# A minibinder for a DUF1330 domain-containing protein

The binder covers a mixed surface on a DUF1330 domain-containing protein from Gammaproteobacteria. A helical stretch rich in glutamate and lysine lies beside strands and loops that present aliphatic side chains, a tyrosine and a histidine. The 84-residue binder lays its first helix across this surface, and its third helix reaches one edge.

Target sequence: MEQKTPAYFIFNVTIHDYEAIKPYQEKVSSTYKPYGGKALVLTNNFETIEGNPLQGHLVILQFEDIQQAHAWHGSKAYQEILPYREKASTTNAWLVEGIFTK

Starting binder: DEEEEKEERQKDYNRFQLAYQIIFEKIDDGDIAGARRLARKTRRFFRRKAREARRRSSSKSSKLSYEMYRKFADDLTEILRRLQ

Modelled complex:
Amino acid sequence: MEQKTPAYFIFNVTIHDYEAIKPYQEKVSSTYKPYGGKALVLTNNFETIEGNPLQGHLVILQFEDIQQAHAWHGSKAYQEILPYREKASTTNAWLVEGIFTK
Amino acid sequence: DEEEEKEERQKDYNRFQLAYQIIFEKIDDGDIAGARRLARKTRRFFRRKAREARRRSSSKSSKLSYEMYRKFADDLTEILRRLQ
Repeated sequence: MEQKTPAYFIFNVTIHDYEAIKPYQEKVSSTYKPYGGKALVLTNNFETIEGNPLQGHLVILQFEDIQQAHAWHGSKAYQEILPYREKASTTNAWLVEGIFTK
Repeated sequence: DEEEEKEERQKDYNRFQLAYQIIFEKIDDGDIAGARRLARKTRRFFRRKAREARRRSSSKSSKLSYEMYRKFADDLTEILRRLQ
């Protein structure tokens, strides 16, 4: 039996075209929920404790494991809306694993 | 003044984008009442911002602010109409 370790997609987004991003914003939640995705963080309000301030906004999605995170990202439903975000924003996205299992 | 207004526009732009995404998250969760409440609250905020911008000078900057805030409020009106 393989151990399941949560995986996290982290997005830092700067939106340049609020009209063009709307189809993505309207549908993205419905694309990750079938894969067990949950939005843990959606914010543009940062308190800088050390170092340089964060810019844009931050999204953290949790998945049950890294296989589900990859399956979501490669899914037809997500890939169909991804170009709207790419066209309308400058985004960095990272996928990482947590260190604890449930 | 004009630079301060531009910074305020950017803050309010980001506020709208976050609210828009959270509203649709609530809709997808089946929390239609919560989505409606957030949309009405956010629309009231942007209607006020639009009125304030209209009262200022007819500078290019104040015109841009008015147009943005009015459009944001109109977008929220459309969401509320779709949630009826």

All structures and effects on binding described here are computed rather than measured, and they may be mistaken. Each mutant is made from the best design so far, called the template, and is compared with it.

1. The first mutant combines Y20I, E25F and D28Y in helix 1. In the template, Y20 lies against target K22, Q25 and E26, with a hydrogen bond to E26, and E25 touches target S29. D28 hydrogen-bonds to target S29, touches S30 and forms a salt bridge with K33. The mutant ranks far lower and cannot be placed reliably on the target. Lost polar pairings may be responsible, but no single substitution can be blamed.

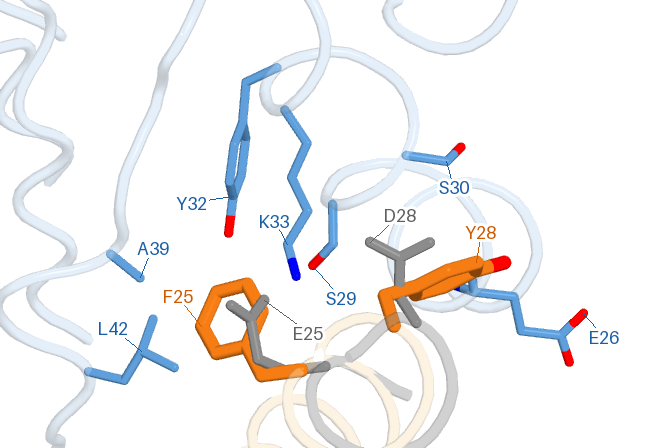
Binder D28Y and E25F near target S29, S30 and K33, with old side chains gray, new ones orange and target residues blue. Each close-up shows one of several predicted models, with close polar atoms joined by dashes; some don't hold up in repeat predictions, and the text doesn't count them.

2. N14I replaces a helix 1 asparagine that meets target loop residue N44 through packing and a backbone hydrogen bond. Predicted binding is essentially unchanged, and the template stays. The isoleucine lacks the bond but touches target N44, G56 and H57, so wider packing may offset the loss.

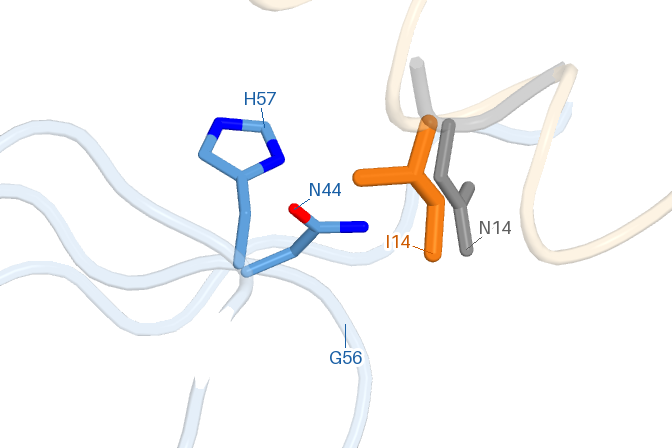
Binder N14I beside target N44, G56 and H57.

3. Y13H alters a helix 1 tyrosine that rests on target I15 and Y18 and hydrogen-bonds to the backbone of I15, D17 and Y18. The mutant ranks about level with the template and is not kept. Histidine retains only the packing against target Y18, which suggests that those bonds add little.

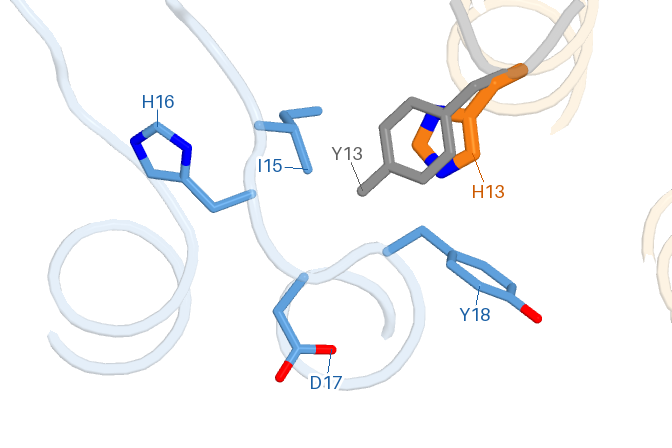
Binder Y13H with target I15, D17 and Y18.

4. Y13S, L18R and Y20R come together in helix 1. The original Y13 contacts target I15, D17 and Y18, L18 sits on target strand residues L42 and T43, and Y20 spans target K22, Q25 and E26. Predicted binding is much weaker, and no dependable bound arrangement emerges. Trading large packing groups for small or charged ones plausibly undermines the interface, although their separate effects are unknown.

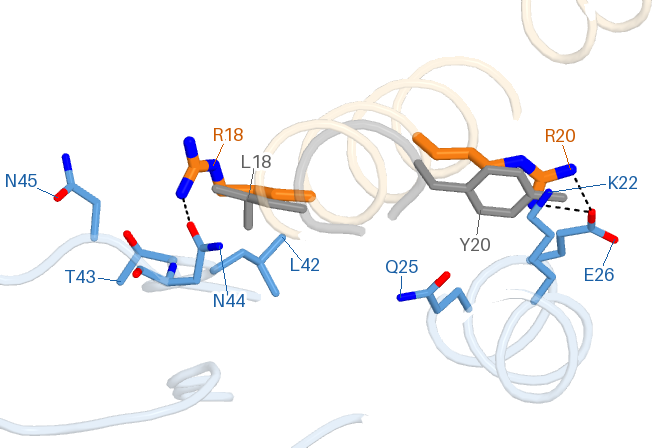
Binder Y20R and L18R near target K22, Q25, E26, L42 and T43.

5. This mutant carries Y13E, F24L and K71Q. Beforehand, Y13 lies on target I15 and Y18, F24 in helix 1 leans on target E26, and K71 in helix 3 forms a salt bridge with target E19. The set is predicted to diminish binding greatly. The binder's placement becomes too uncertain to assign contacts, and the missing salt bridge is only one possible cause.

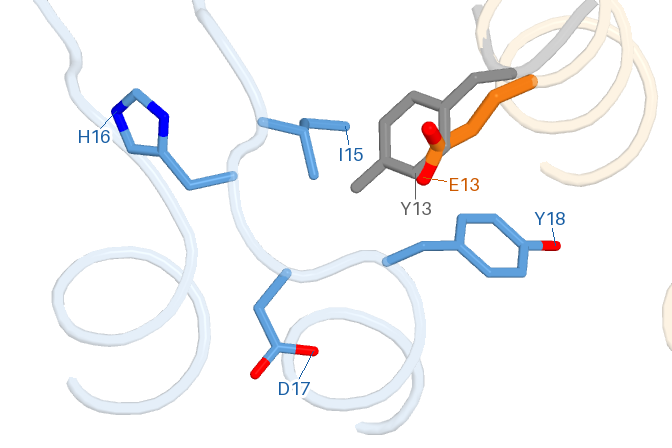
Binder Y13E beside target I15, D17 and Y18.

6. N14L puts leucine in place of the asparagine that packs against and bonds to target N44. The ranking hardly moves, so the template is retained. Leucine touches target N44 and G56 without the hydrogen bond. As with isoleucine, added nonpolar surface seems to bring no net benefit.

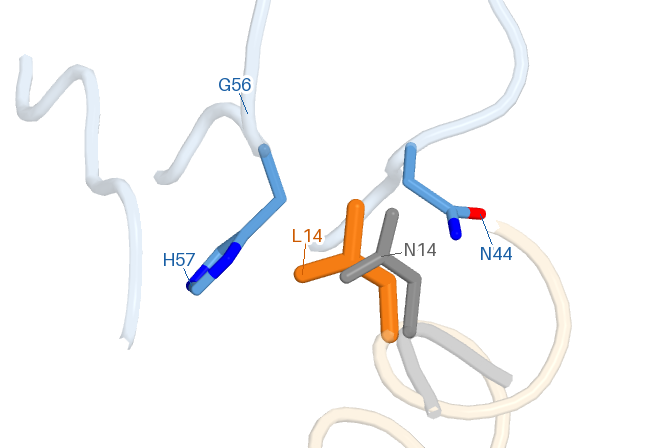
Binder N14L with target N44, G56 and H57.

7. N14D gives the same neighbor of target N44 a negative charge with little change in shape. Predicted binding is stronger, and this mutant becomes the template. Aspartate still touches target N44, but the backbone hydrogen bond disappears, as does the bond from binder D28 to target S29. The contacts do not explain the gain, which may be electrostatic.

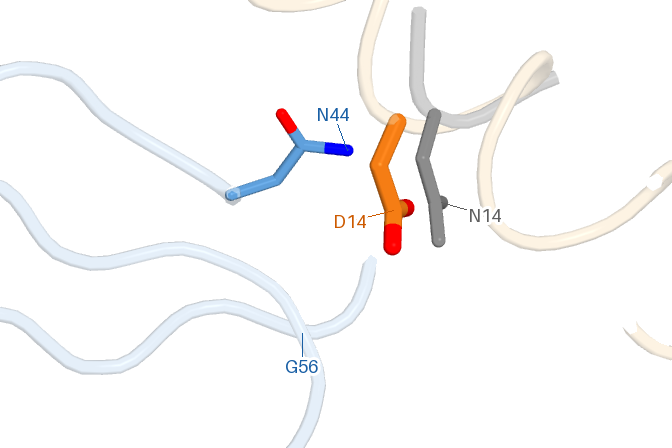
Binder N14D next to target N44 and G56.

8. K71W replaces the helix 3 lysine that pairs with target E19 while lying near the like charge of target K22. It ranks far lower. Tryptophan packs against target Y18 and E19 and hydrogen-bonds to E19, while binder Y13 loses its bond to the backbone of target I15. The new neutral contacts apparently cannot stand in for the charge pair.

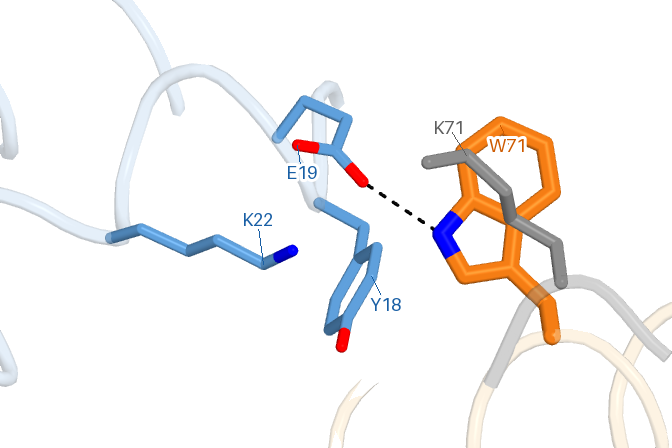
Binder K71W among target Y18, E19 and K22.

9. F72N exchanges a helix 3 phenylalanine resting on target Y18 for a small amide. The substitution is predicted to diminish binding. Asparagine makes no lasting target contact, and binder Y13 loses its bond to target I15. Binder D28 trades its salt bridge with target K33 for hydrogen bonds to S29 and S30. In this template, the ring's cover over target Y18 probably matters.

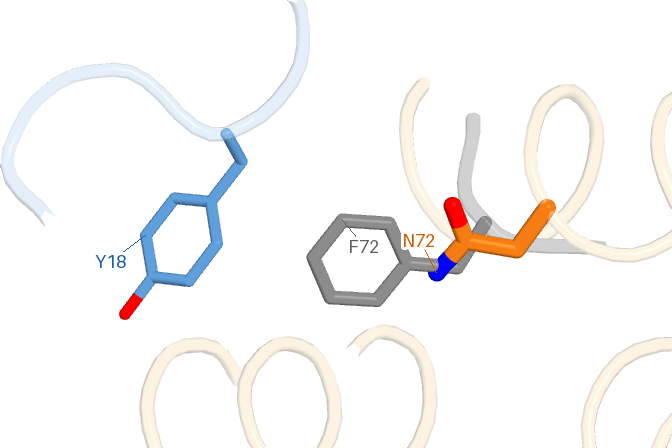
Binder F72N and target Y18.

10. Y13M, Q17Y and F24H all fall along helix 1. In the template, Y13 packs against target I15 and Y18 and bonds to their backbone, Q17 touches the same pair and hydrogen-bonds to target Q25, and F24 meets target E26. The mutant ranks higher, and all three substitutions are carried forward. Y17 now reaches target I15, Y18, I21, Q25 and H57, while M13 stays on target Y18 and H24 on target E26. Binder Q10 and D14 gain hydrogen bonds to target Y18, although D28 loses its salt bridge with target K33. The larger ring at 17 may fill this partly nonpolar patch better, but its contribution is not isolated.

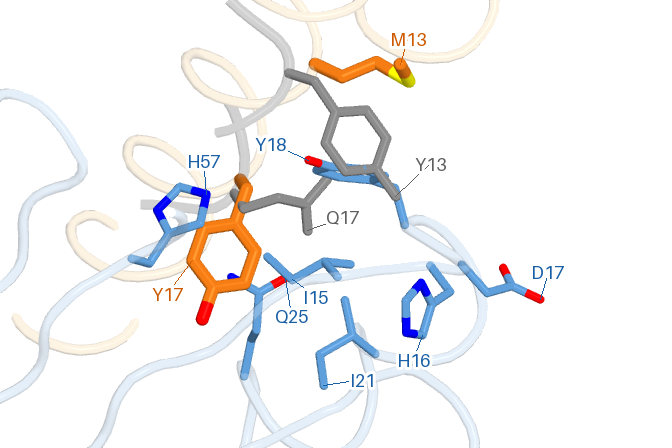
Binder Q17Y and Y13M with target I15, Y18, I21, Q25 and H57.

11. Y20F removes only the hydroxyl from the tyrosine that lies across target K22, Q25 and E26 and bonds to E26. Predicted binding is weaker. Phenylalanine keeps the same packing partners but cannot donate a hydrogen bond to the carboxylate, so that bond is the likely difference.

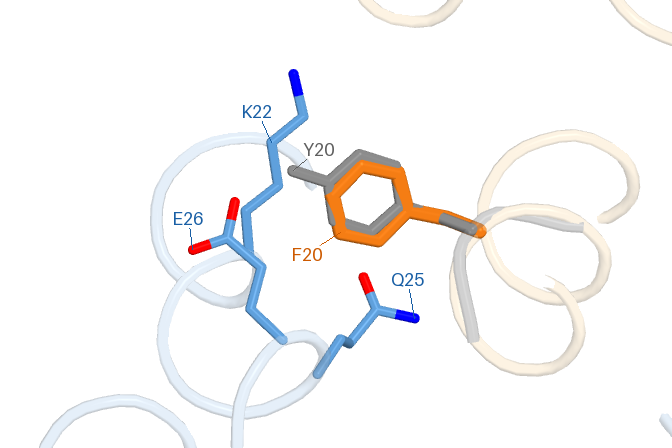
Binder Y20F against target K22, Q25 and E26.

12. L18I shifts the branch point of the side chain resting on target L42 and T43. No appreciable change in binding is predicted, and leucine stays. Isoleucine keeps both contacts and adds target H57, while binder D14 loses its hydrogen bond to that histidine. The gain and loss may cancel.

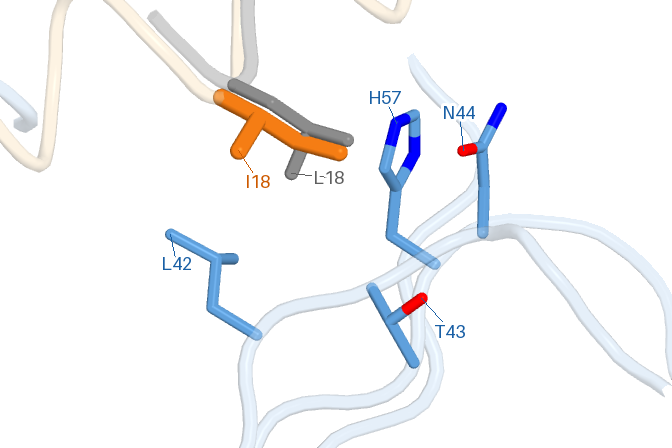
Binder L18I beside target L42, T43 and H57.

13. D14H replaces the aspartate, which in this template hydrogen-bonds to target Y18, N44 and H57. The mutant ranks far lower. Histidine packs widely, against target T14, I15, N44, G56 and H57, but bonds only to H57. Binder Q10 and Y17 also lose contact with target Y18. A compact carboxylate seems to suit this polar network better than a bulkier, largely neutral ring.

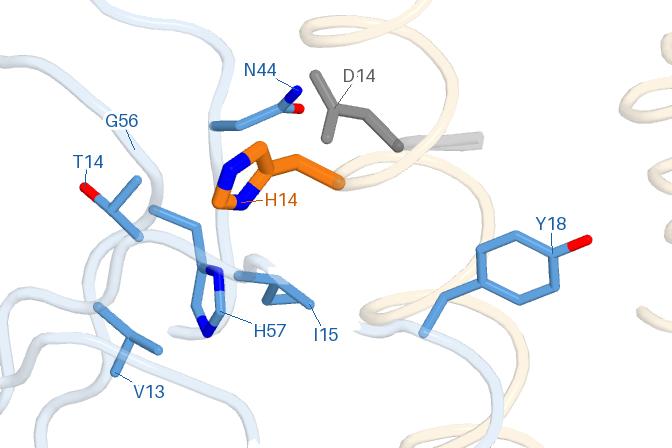
Binder D14H among target T14, I15, Y18, N44, G56 and H57.

14. K71I puts a branched hydrocarbon in place of the lysine paired with target E19. It is predicted to diminish binding sharply. Isoleucine finds no stable partner on the target. Taken with the tryptophan mutant, this points to a need for the salt bridge, despite the nearby positive charge of target K22.

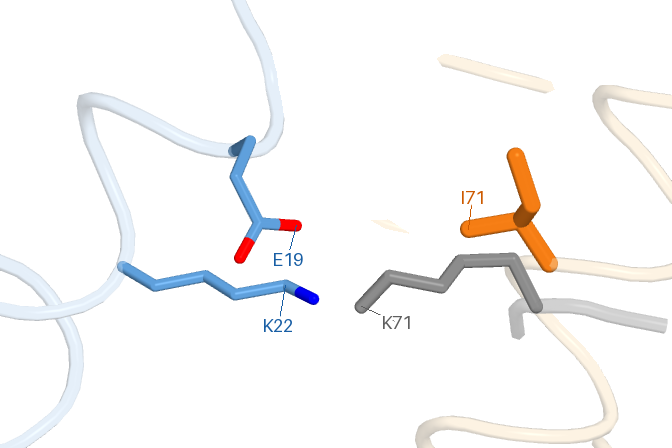
Binder K71I with target E19 and K22.

15. Q10V, D14H and E25Y are combined in helix 1. In the template, Q10 hydrogen-bonds to target Y18, D14 to target Y18, N44 and H57, and E25 to target Y32, with a salt bridge to K33 as well. The mutant ranks lower. Valine has no persistent contact, histidine touches target H57 and makes a backbone bond with N44, and tyrosine meets target A39. The lost bonds to target Y18 may contribute, consistent with D14H alone, but the effects cannot be separated.

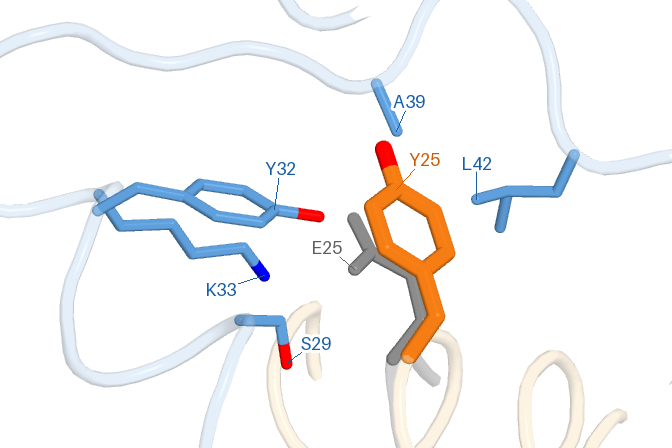
Binder E25Y near target Y32, K33 and A39.

16. E25M alone replaces the glutamate that bonds to target Y32 and pairs with K33. Predicted binding is stronger, making this the new template. Methionine only grazes target S29, Y32, A39 and L42. Elsewhere, binder Q21 gains a hydrogen bond to the backbone of target Q25, D28 gains a backbone bond with target K33, and L18 leaves target T43. A flexible, uncharged chain may let the helix settle beside this partly nonpolar patch, though such light contacts do not establish the cause.

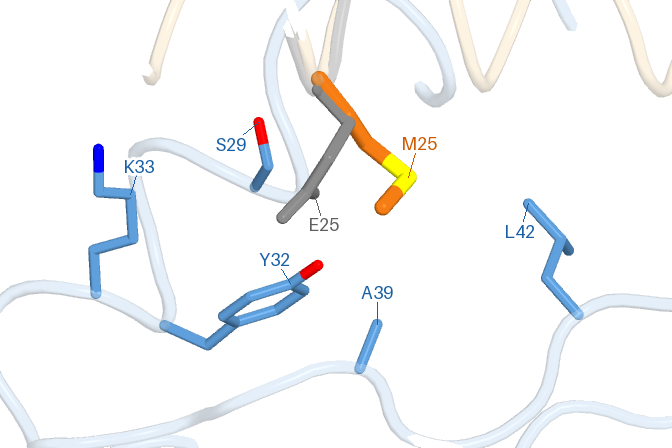
Binder E25M with target S29, Y32, A39 and L42.

17. F72N is now made in a template where the phenylalanine has no regular contact with the target. The mutant ranks about the same and is not adopted. Asparagine makes no lasting contact either. The contrast with mutant 9 suggests that the ring matters only while it rests on target Y18.

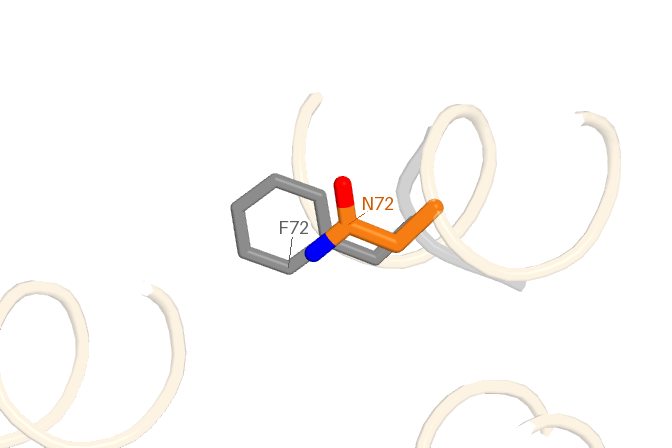
Binder F72N, with no target residue close enough to be drawn.

The best design is mutant 16, which carries Y13M, N14D, Q17Y, F24H and E25M. It ranks far higher than the starting binder, and its interface is predicted with confidence.

Final binder: DEEEEKEERQKDMDRFYLAYQIIHMKIDDGDIAGARRLARKTRRFFRRKAREARRRSSSKSSKLSYEMYRKFADDLTEILRRLQ

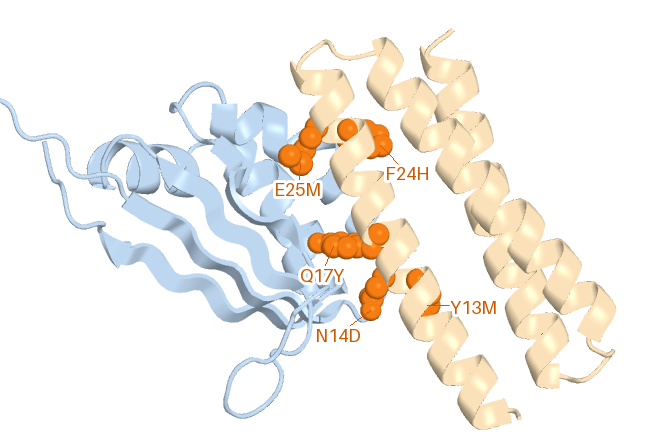
The whole final complex, with the target pale blue, the binder pale orange and side chains that differ from the start shown as orange spheres.

The predictions favor a binder that combines packing along helix 1 with well-placed polar groups. Single substitutions support aspartate at 14 for target Y18, N44 and H57, tyrosine at 20 with its hydroxyl on target E26, lysine at 71 opposite target E19, and methionine rather than glutamate at 25. Tyrosine at 17 packs broadly around target I15, Y18 and I21, although it is favored only as part of a set with binder M13 and H24. Position 18 accepts leucine or isoleucine against target L42, position 13 can do without its hydrogen bonds, and the value of phenylalanine at 72 depends on the template. The predictions argue against histidine at 14, loss of the hydroxyl at 20, a hydrophobic residue at 71, and replacing several of the large packing residues of helix 1 with small or charged ones at once.